Side-chain substitutions in a minibinder against a calycin-like protein

The starting design is a helical minibinder of 67 residues that lays its first two helices, and the loop between them, against a calycin-like protein from Pleosporomycetidae (possibly a single domain of it). All structures here are computed, and designs are judged by prediction rather than by measured binding.

Target sequence: MPLSTEAKQPTPPHFRLPSHIPDSKALPTIGFEAPLEDLFVGEWHMIRLSNRFWKDKRNVRLKYTAAGSYIDDEAFYQTMSSEAVKSMVGKDTQCDGTMGVYLWQGKGLLRVASARWEVLSFTPRTNCRDWMLVFAHGSIFTSPAINLMCRDRVGLDGDDLLFVDEWLAGVPNDKFQMAVHEMADIKRE

Starting design: MKEMLEKVREFVKSAVDVYFNDESDFFENEDELRNFAIDFAVHQFGASKDFVKDILREALKEERRKR

Predicted starting complex, target first:
Amino acid sequence: MPLSTEAKQPTPPHFRLPSHIPDSKALPTIGFEAPLEDLFVGEWHMIRLSNRFWKDKRNVRLKYTAAGSYIDDEAFYQTMSSEAVKSMVGKDTQCDGTMGVYLWQGKGLLRVASARWEVLSFTPRTNCRDWMLVFAHGSIFTSPAINLMCRDRVGLDGDDLLFVDEWLAGVPNDKFQMAVHEMADIKRE
Amino acid sequence: MKEMLEKVREFVKSAVDVYFNDESDFFENEDELRNFAIDFAVHQFGASKDFVKDILREALKEERRKR
């Protein structure tokens, strides 16, 4: 029997360390490519995240819409006790010279809030189950956060989840590991 | 520190303004406003819960006085 001509072997995803960890600036990112805007825009479902504000929300989604020199950023969620869908808006501007690194700036209600975030992993998949791993930098007053998101509400397949879990556990940084330890699944219908 | 306090005050004022003056029903009741303001300000600005509660109480008192 010919081995695996029909078998789908999982393609290992490519990762990079967050930019604030020293080795990320000294080592080439082998195989990692930040998503181009065409691959990034659209809706992403939050699968797992460490952000304390989002952990007790359900059906958390981000929608990115191209707007010329920036990206419109709309977050949707429901509280556990209501069917009403809430939304919050902001914009993302790519930081100079670094693919996959953005400054988020809130709008309206959130206009005094901002955050720097970056893509740590994005690997296109068949069956529209693209996923990406995103790191939101903290400040001197706040902890960093990790977000795992997917085009499909079902989330990542088991092989990809294993790749993500193994990589996250291996990052040699105490603050990063604290964020990993705080990650929780987001309730989705 | 001073910038963080100013951002918290401005954020809380904006949330209270949305609750009383926005035609949207983003906040269904005062408890929802309170929980949102506290949770978001703690996460985003690193404010203490008690500080946000105090700022929110003052902002609500101010809006009620106008009415």

From helix 2, the binder's F36 and F40 rest on a nonpolar patch formed by target F53, M88, L109, L110 and A113. Helix 1 lies along target L109, R111 and V112, while binder F26 and E32 meet target K86. Each new design is made from, and compared with, the best so far, called the parent.

The first design carries H43Y in helix 2, and the modelled interface improves. Histidine hydrogen-bonds to target N51 and packs against N51 and F53. Tyrosine keeps the N51 interactions and trades F53 for target R52 and A145, suggesting that a longer ring with a polar tip suits this partly polar site. This design becomes the parent.

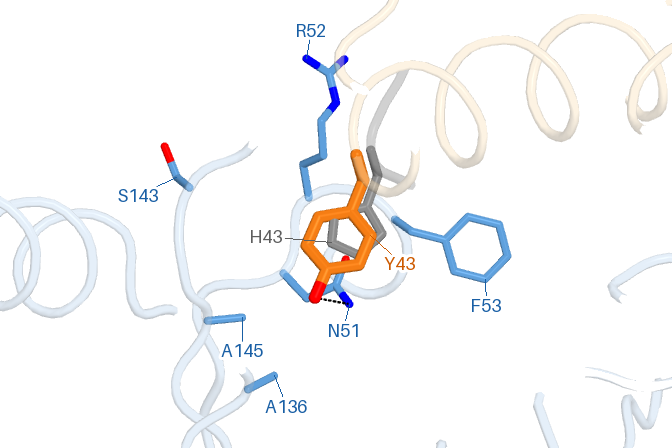
H43Y near target N51, R52, F53 and A145, with the old side chain gray, the new one orange and target residues blue. Only one of the repeated predictions is pictured each time, with dashes for its possible hydrogen bonds; the text follows the consensus of the predictions, so the two can differ.

With S14L, F26K and Q44V, predicted affinity decreases sharply. Leucine cannot make serine's hydrogen bond to target R111, and valine loses glutamine's bond to the backbone of target S114. In the loop, lysine bonds to the target S87 backbone but gives up phenylalanine's hold on target K86 and M88. Any of these losses could be responsible.

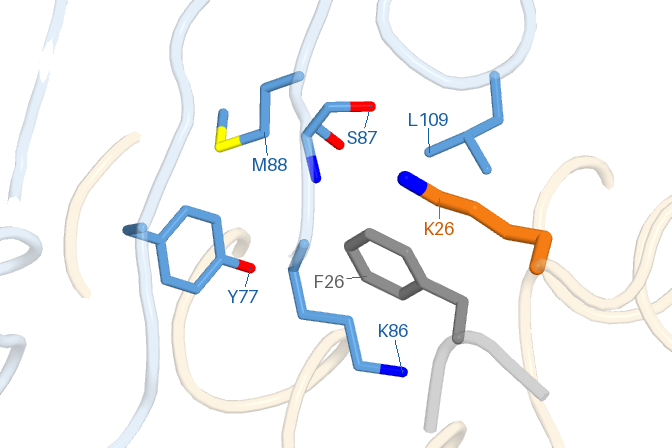
F26K beside target K86, S87 and M88.

The combination of D39S, Q44N and F45L ranks better. Serine forfeits a salt bridge to target R52 but removes a negative charge near target D56. Asparagine hydrogen-bonds to target N51 instead of the S114 backbone, and leucine covers target V112 and A113 as phenylalanine did. Relief of repulsion and the new hydrogen bond may both help, although their effects cannot be separated. All three substitutions pass into the new parent.

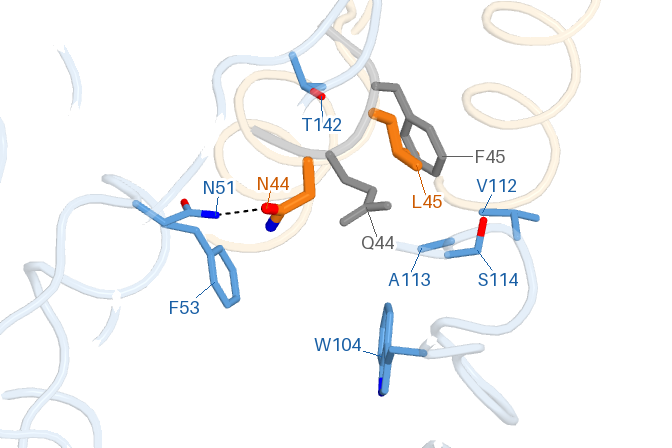
F45L and Q44N among target N51, V112, A113 and S114.

F40D causes the modelled interface to deteriorate severely, leaving no reliable binding pose. The parent's ring sits against target F53, L110 and A113. Aspartate would offer these nonpolar groups a small, charged side chain that is costly to remove from water, which probably explains the result.

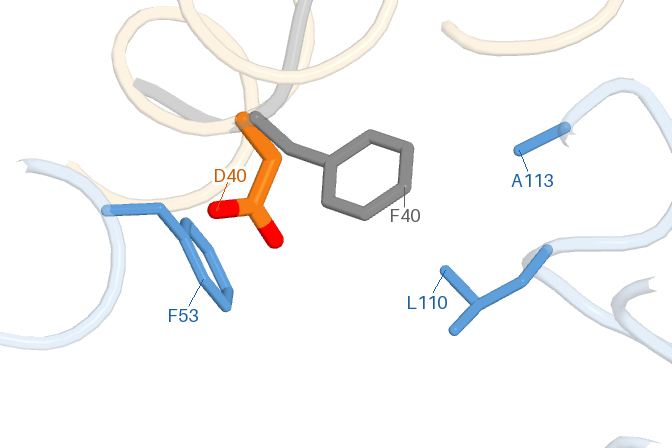
F40D laid onto the parent's pose, with target F53, L110 and A113.

Shortening a helix 1 side chain by E10D leaves the ranking essentially unchanged. Aspartate retains both the salt bridge to target R111 and the packing on target V112, so the extra reach of glutamate appears unnecessary. The parent is retained.

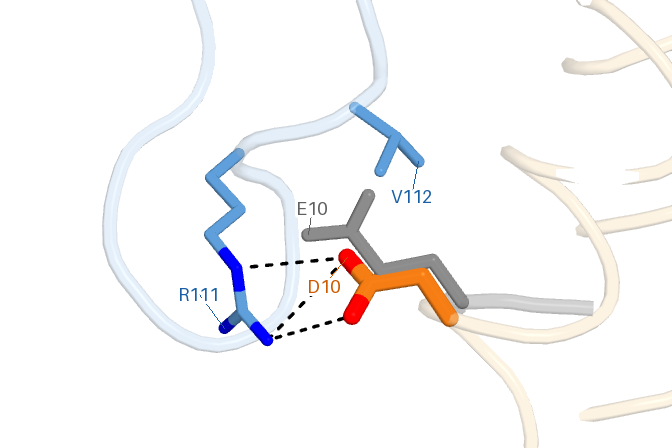
E10D next to target R111 and V112.

A design with E32Q, N35I and F40Q ranks far worse and cannot be placed with confidence. These substitutions remove, respectively, the charge that pairs with target K86, the amide that bonds to target D56, and the ring on the nonpolar patch. Given F40D, a polar residue at position 40 is a likely cause, though it is not isolated here.

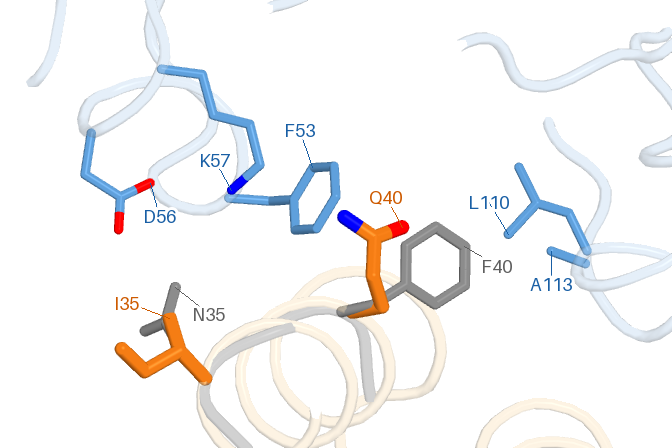
F40Q and N35I laid onto the parent's pose, near target F53, D56, L110 and A113.

When V18L, E32K and Y43L are combined, predicted affinity decreases greatly and the pose becomes uncertain. In the parent, V18 only grazes target L109, whereas E32 pairs with target K86 and Y43 lies on target R52 and F53. Charge reversal beside K86 and loss of the tyrosine ring are both plausible explanations.

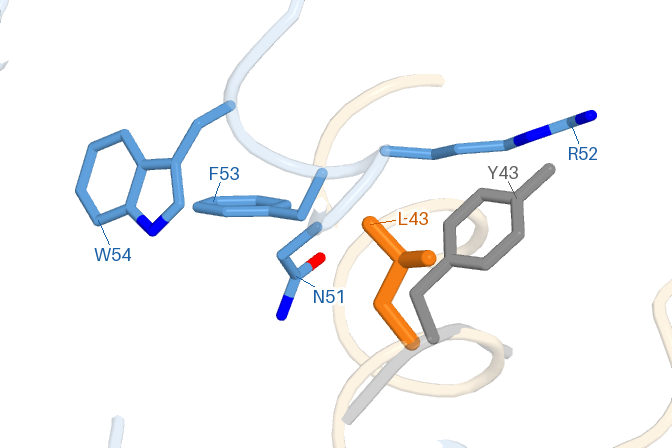
Y43L laid onto the parent's pose, beside target N51, R52 and F53.

Under E10L, F36Y and Y43H, the modelled interface deteriorates markedly, and no dependable arrangement emerges. Leucine cannot pair with target R111, and histidine reverses an earlier gain. F36Y adds a hydroxyl to a ring packed against target F53, M88 and L109, where it may find neither room nor a polar partner.

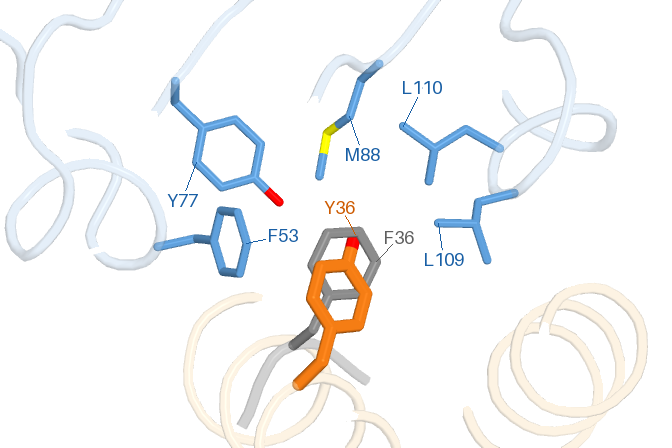
F36Y among target F53, M88 and L109.

Three phenylalanines become tyrosines in F26Y, F27Y and F36Y, and the design ranks much worse, without a trustworthy pose. Binder F26 packs on target K86 and M88 in the parent, while F27 is peripheral. The recurrence of F36Y casts suspicion on its hydroxyl, but the loop substitutions could also contribute.

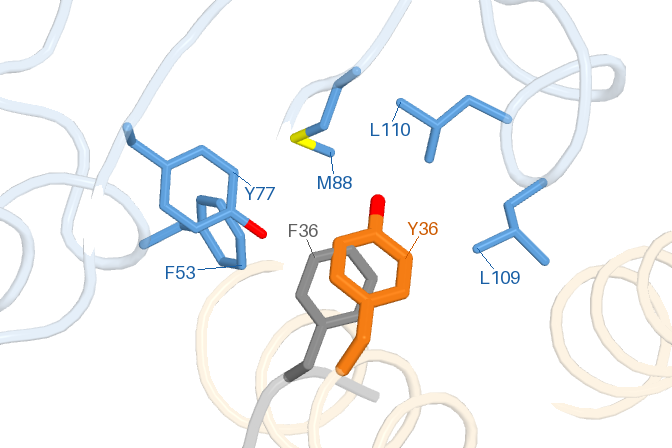
F36Y with target F53, Y77, M88, L109 and L110.

Predicted affinity holds roughly steady with E10V. Valine loses the salt bridge to target R111 yet still packs on target V112. The ion pair therefore seems to contribute little, as is common where charges remain exposed to water.

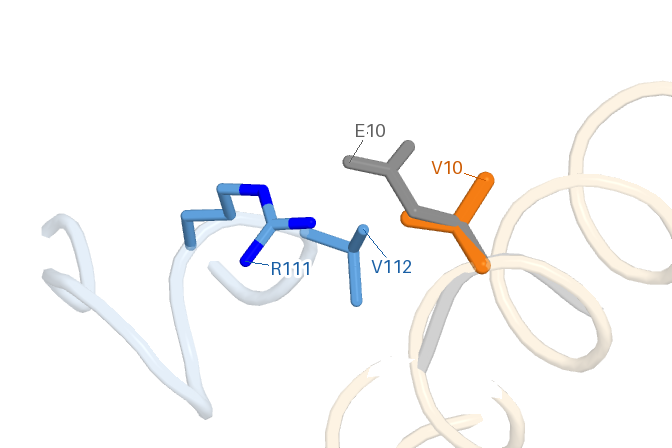
E10V beside target R111 and V112.

For F40V, the modelled interface deteriorates substantially. Valine still touches target F53 and L110 but no longer reaches A113, and binder F26 and Y43 slip off target M88 and F53, respectively. New packing on target L109 does not compensate. Together with F40D, this suggests that the position needs bulk as well as nonpolar character.

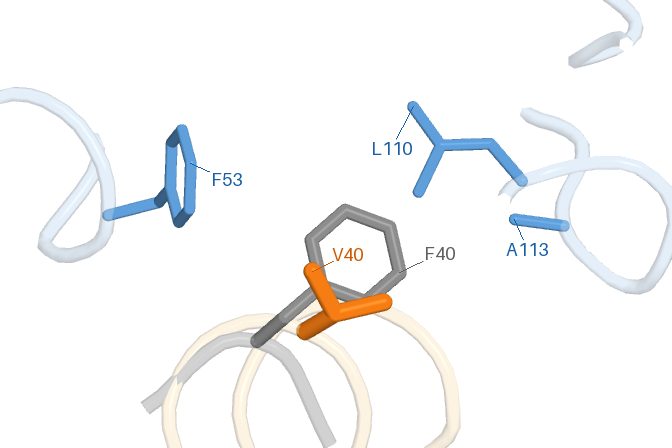
F40V against target F53, L110 and A113.

The charge reversal E10K ranks about level with the parent. Lysine, like valine, keeps the contact with target V112 and lacks the salt bridge to target R111. With acidic, nonpolar and basic residues all tolerated, charge seems unimportant here.

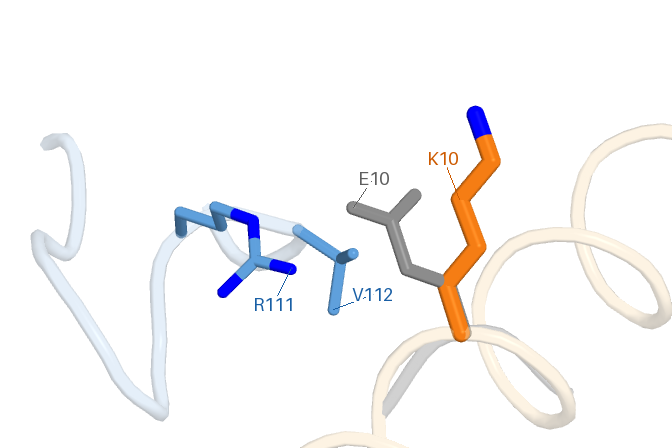
E10K near target R111 and V112.

In the loop, F27L makes little difference to the modelled interface. Phenylalanine only brushes target K86 and L109, and leucine makes no consistent contact, so this ring appears dispensable. The parent again stays in place.

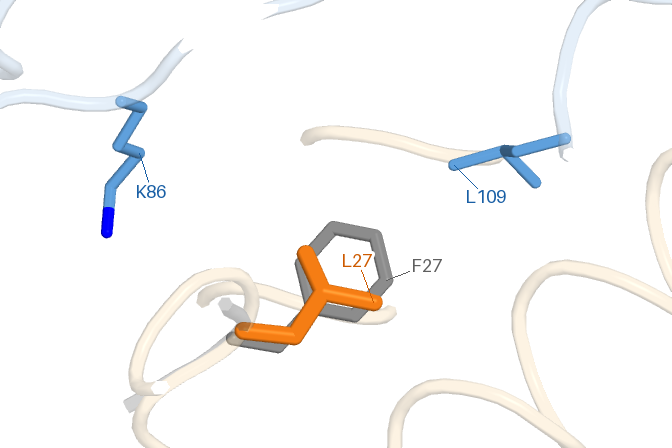
F27L with target K86 and L109.

Introducing A15V, E32L and L45A decreases predicted affinity by a wide margin. Valine gains packing on target L109, but leucine at position 32 loses target T79 and the K86 salt bridge. Alanine touches target F141 instead of covering V112 and A113, and the contacts of helix 1 rearrange. The lost charge, the lost bulk or both may be at fault.

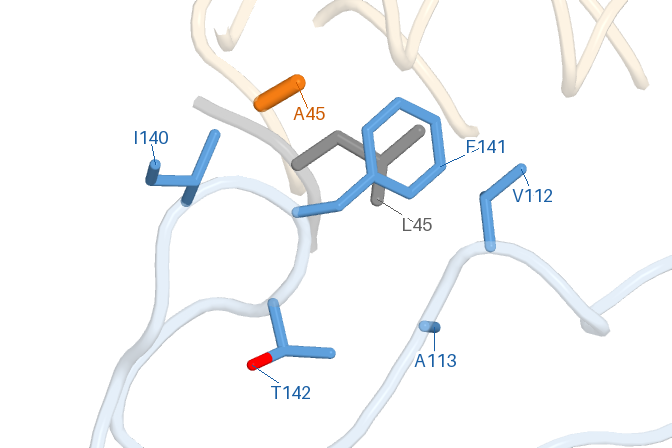
L45A near target V112, A113 and F141.

With E28D, the ranking scarcely moves. The shorter acid preserves the loop's hydrogen bond to target S82 and its salt bridge to target K86, so either length appears to serve.

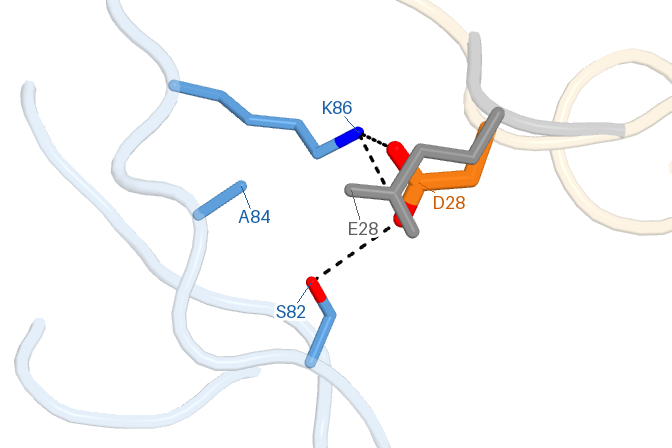
E28D beside target S82 and K86.

G46S, just after helix 2, ranks worse. Glycine lightly contacts target F141 and T142. Serine packs on F141, but binder M1 loses that residue and binder Y43 leaves target F53. The added side chain may nudge the binder aside or strain a turn suited to glycine, though the contacts do not settle this.

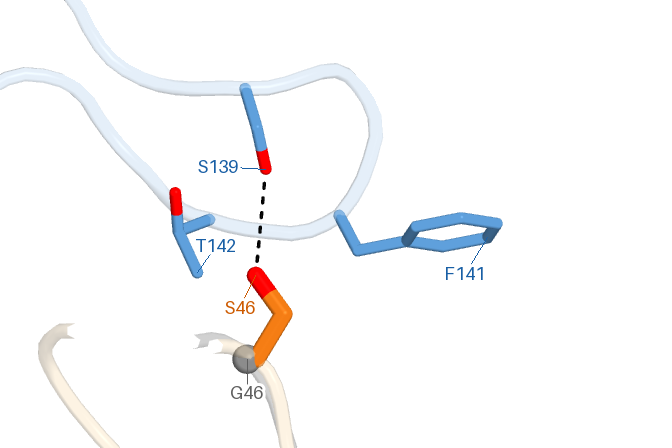
G46S near target S139, F141 and T142.

With D25V, F26V and E32R, the modelled interface deteriorates drastically and the binder has no well-defined placement. Binder D25 makes only marginal contact with target K86 in the parent. Valine at position 26 removes the ring lying on target K86 and M88, and arginine at position 32 turns attraction to K86 into likely repulsion. Their individual effects remain unresolved.

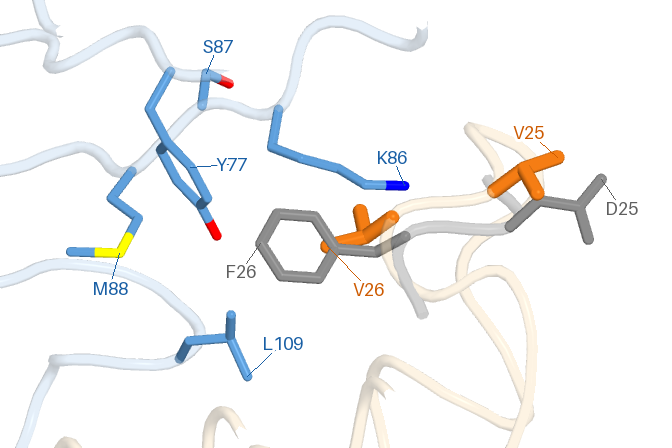
F26V and D25V near target K86, S87 and M88.

The best design overall is the parent carrying H43Y, D39S, Q44N and F45L, which ranks far better than the start and has a confidently predicted interface.

Final design: MKEMLEKVREFVKSAVDVYFNDESDFFENEDELRNFAISFAVYNLGASKDFVKDILREALKEERRKR

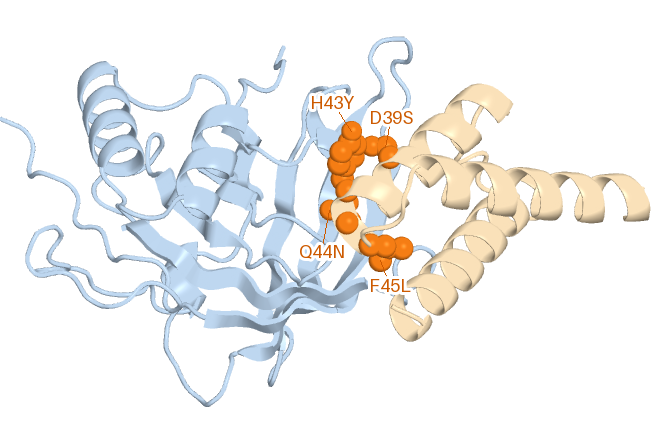
The final complex, with the target pale blue, the binder pale orange and the substituted side chains as orange spheres.

Against this target, the predictions favor large nonpolar side chains on the patch around its F53 and L110. The clearest case is binder F40, where both a charged and a smaller nonpolar replacement are very costly. Tyrosine is preferred to histidine at binder position 43, beside target R52 and F53, and glycine to serine at position 46.

Evidence from combined substitutions is less certain. It supports keeping phenylalanine at binder positions 26 and 36 near target M88, an acid at 32 facing target K86, and leucine at 45 over target V112 and A113. It is also consistent with a small neutral residue at 39 near target D56 and asparagine at 44 bonding to target N51. Binder position 10 accepts varied chemistry, while 27 and 28 tolerate conservative changes. The predictions chiefly argue against shrinking the central ring or adding polar groups over the nonpolar patch, and more tentatively against stripping negative charge from beside target K86.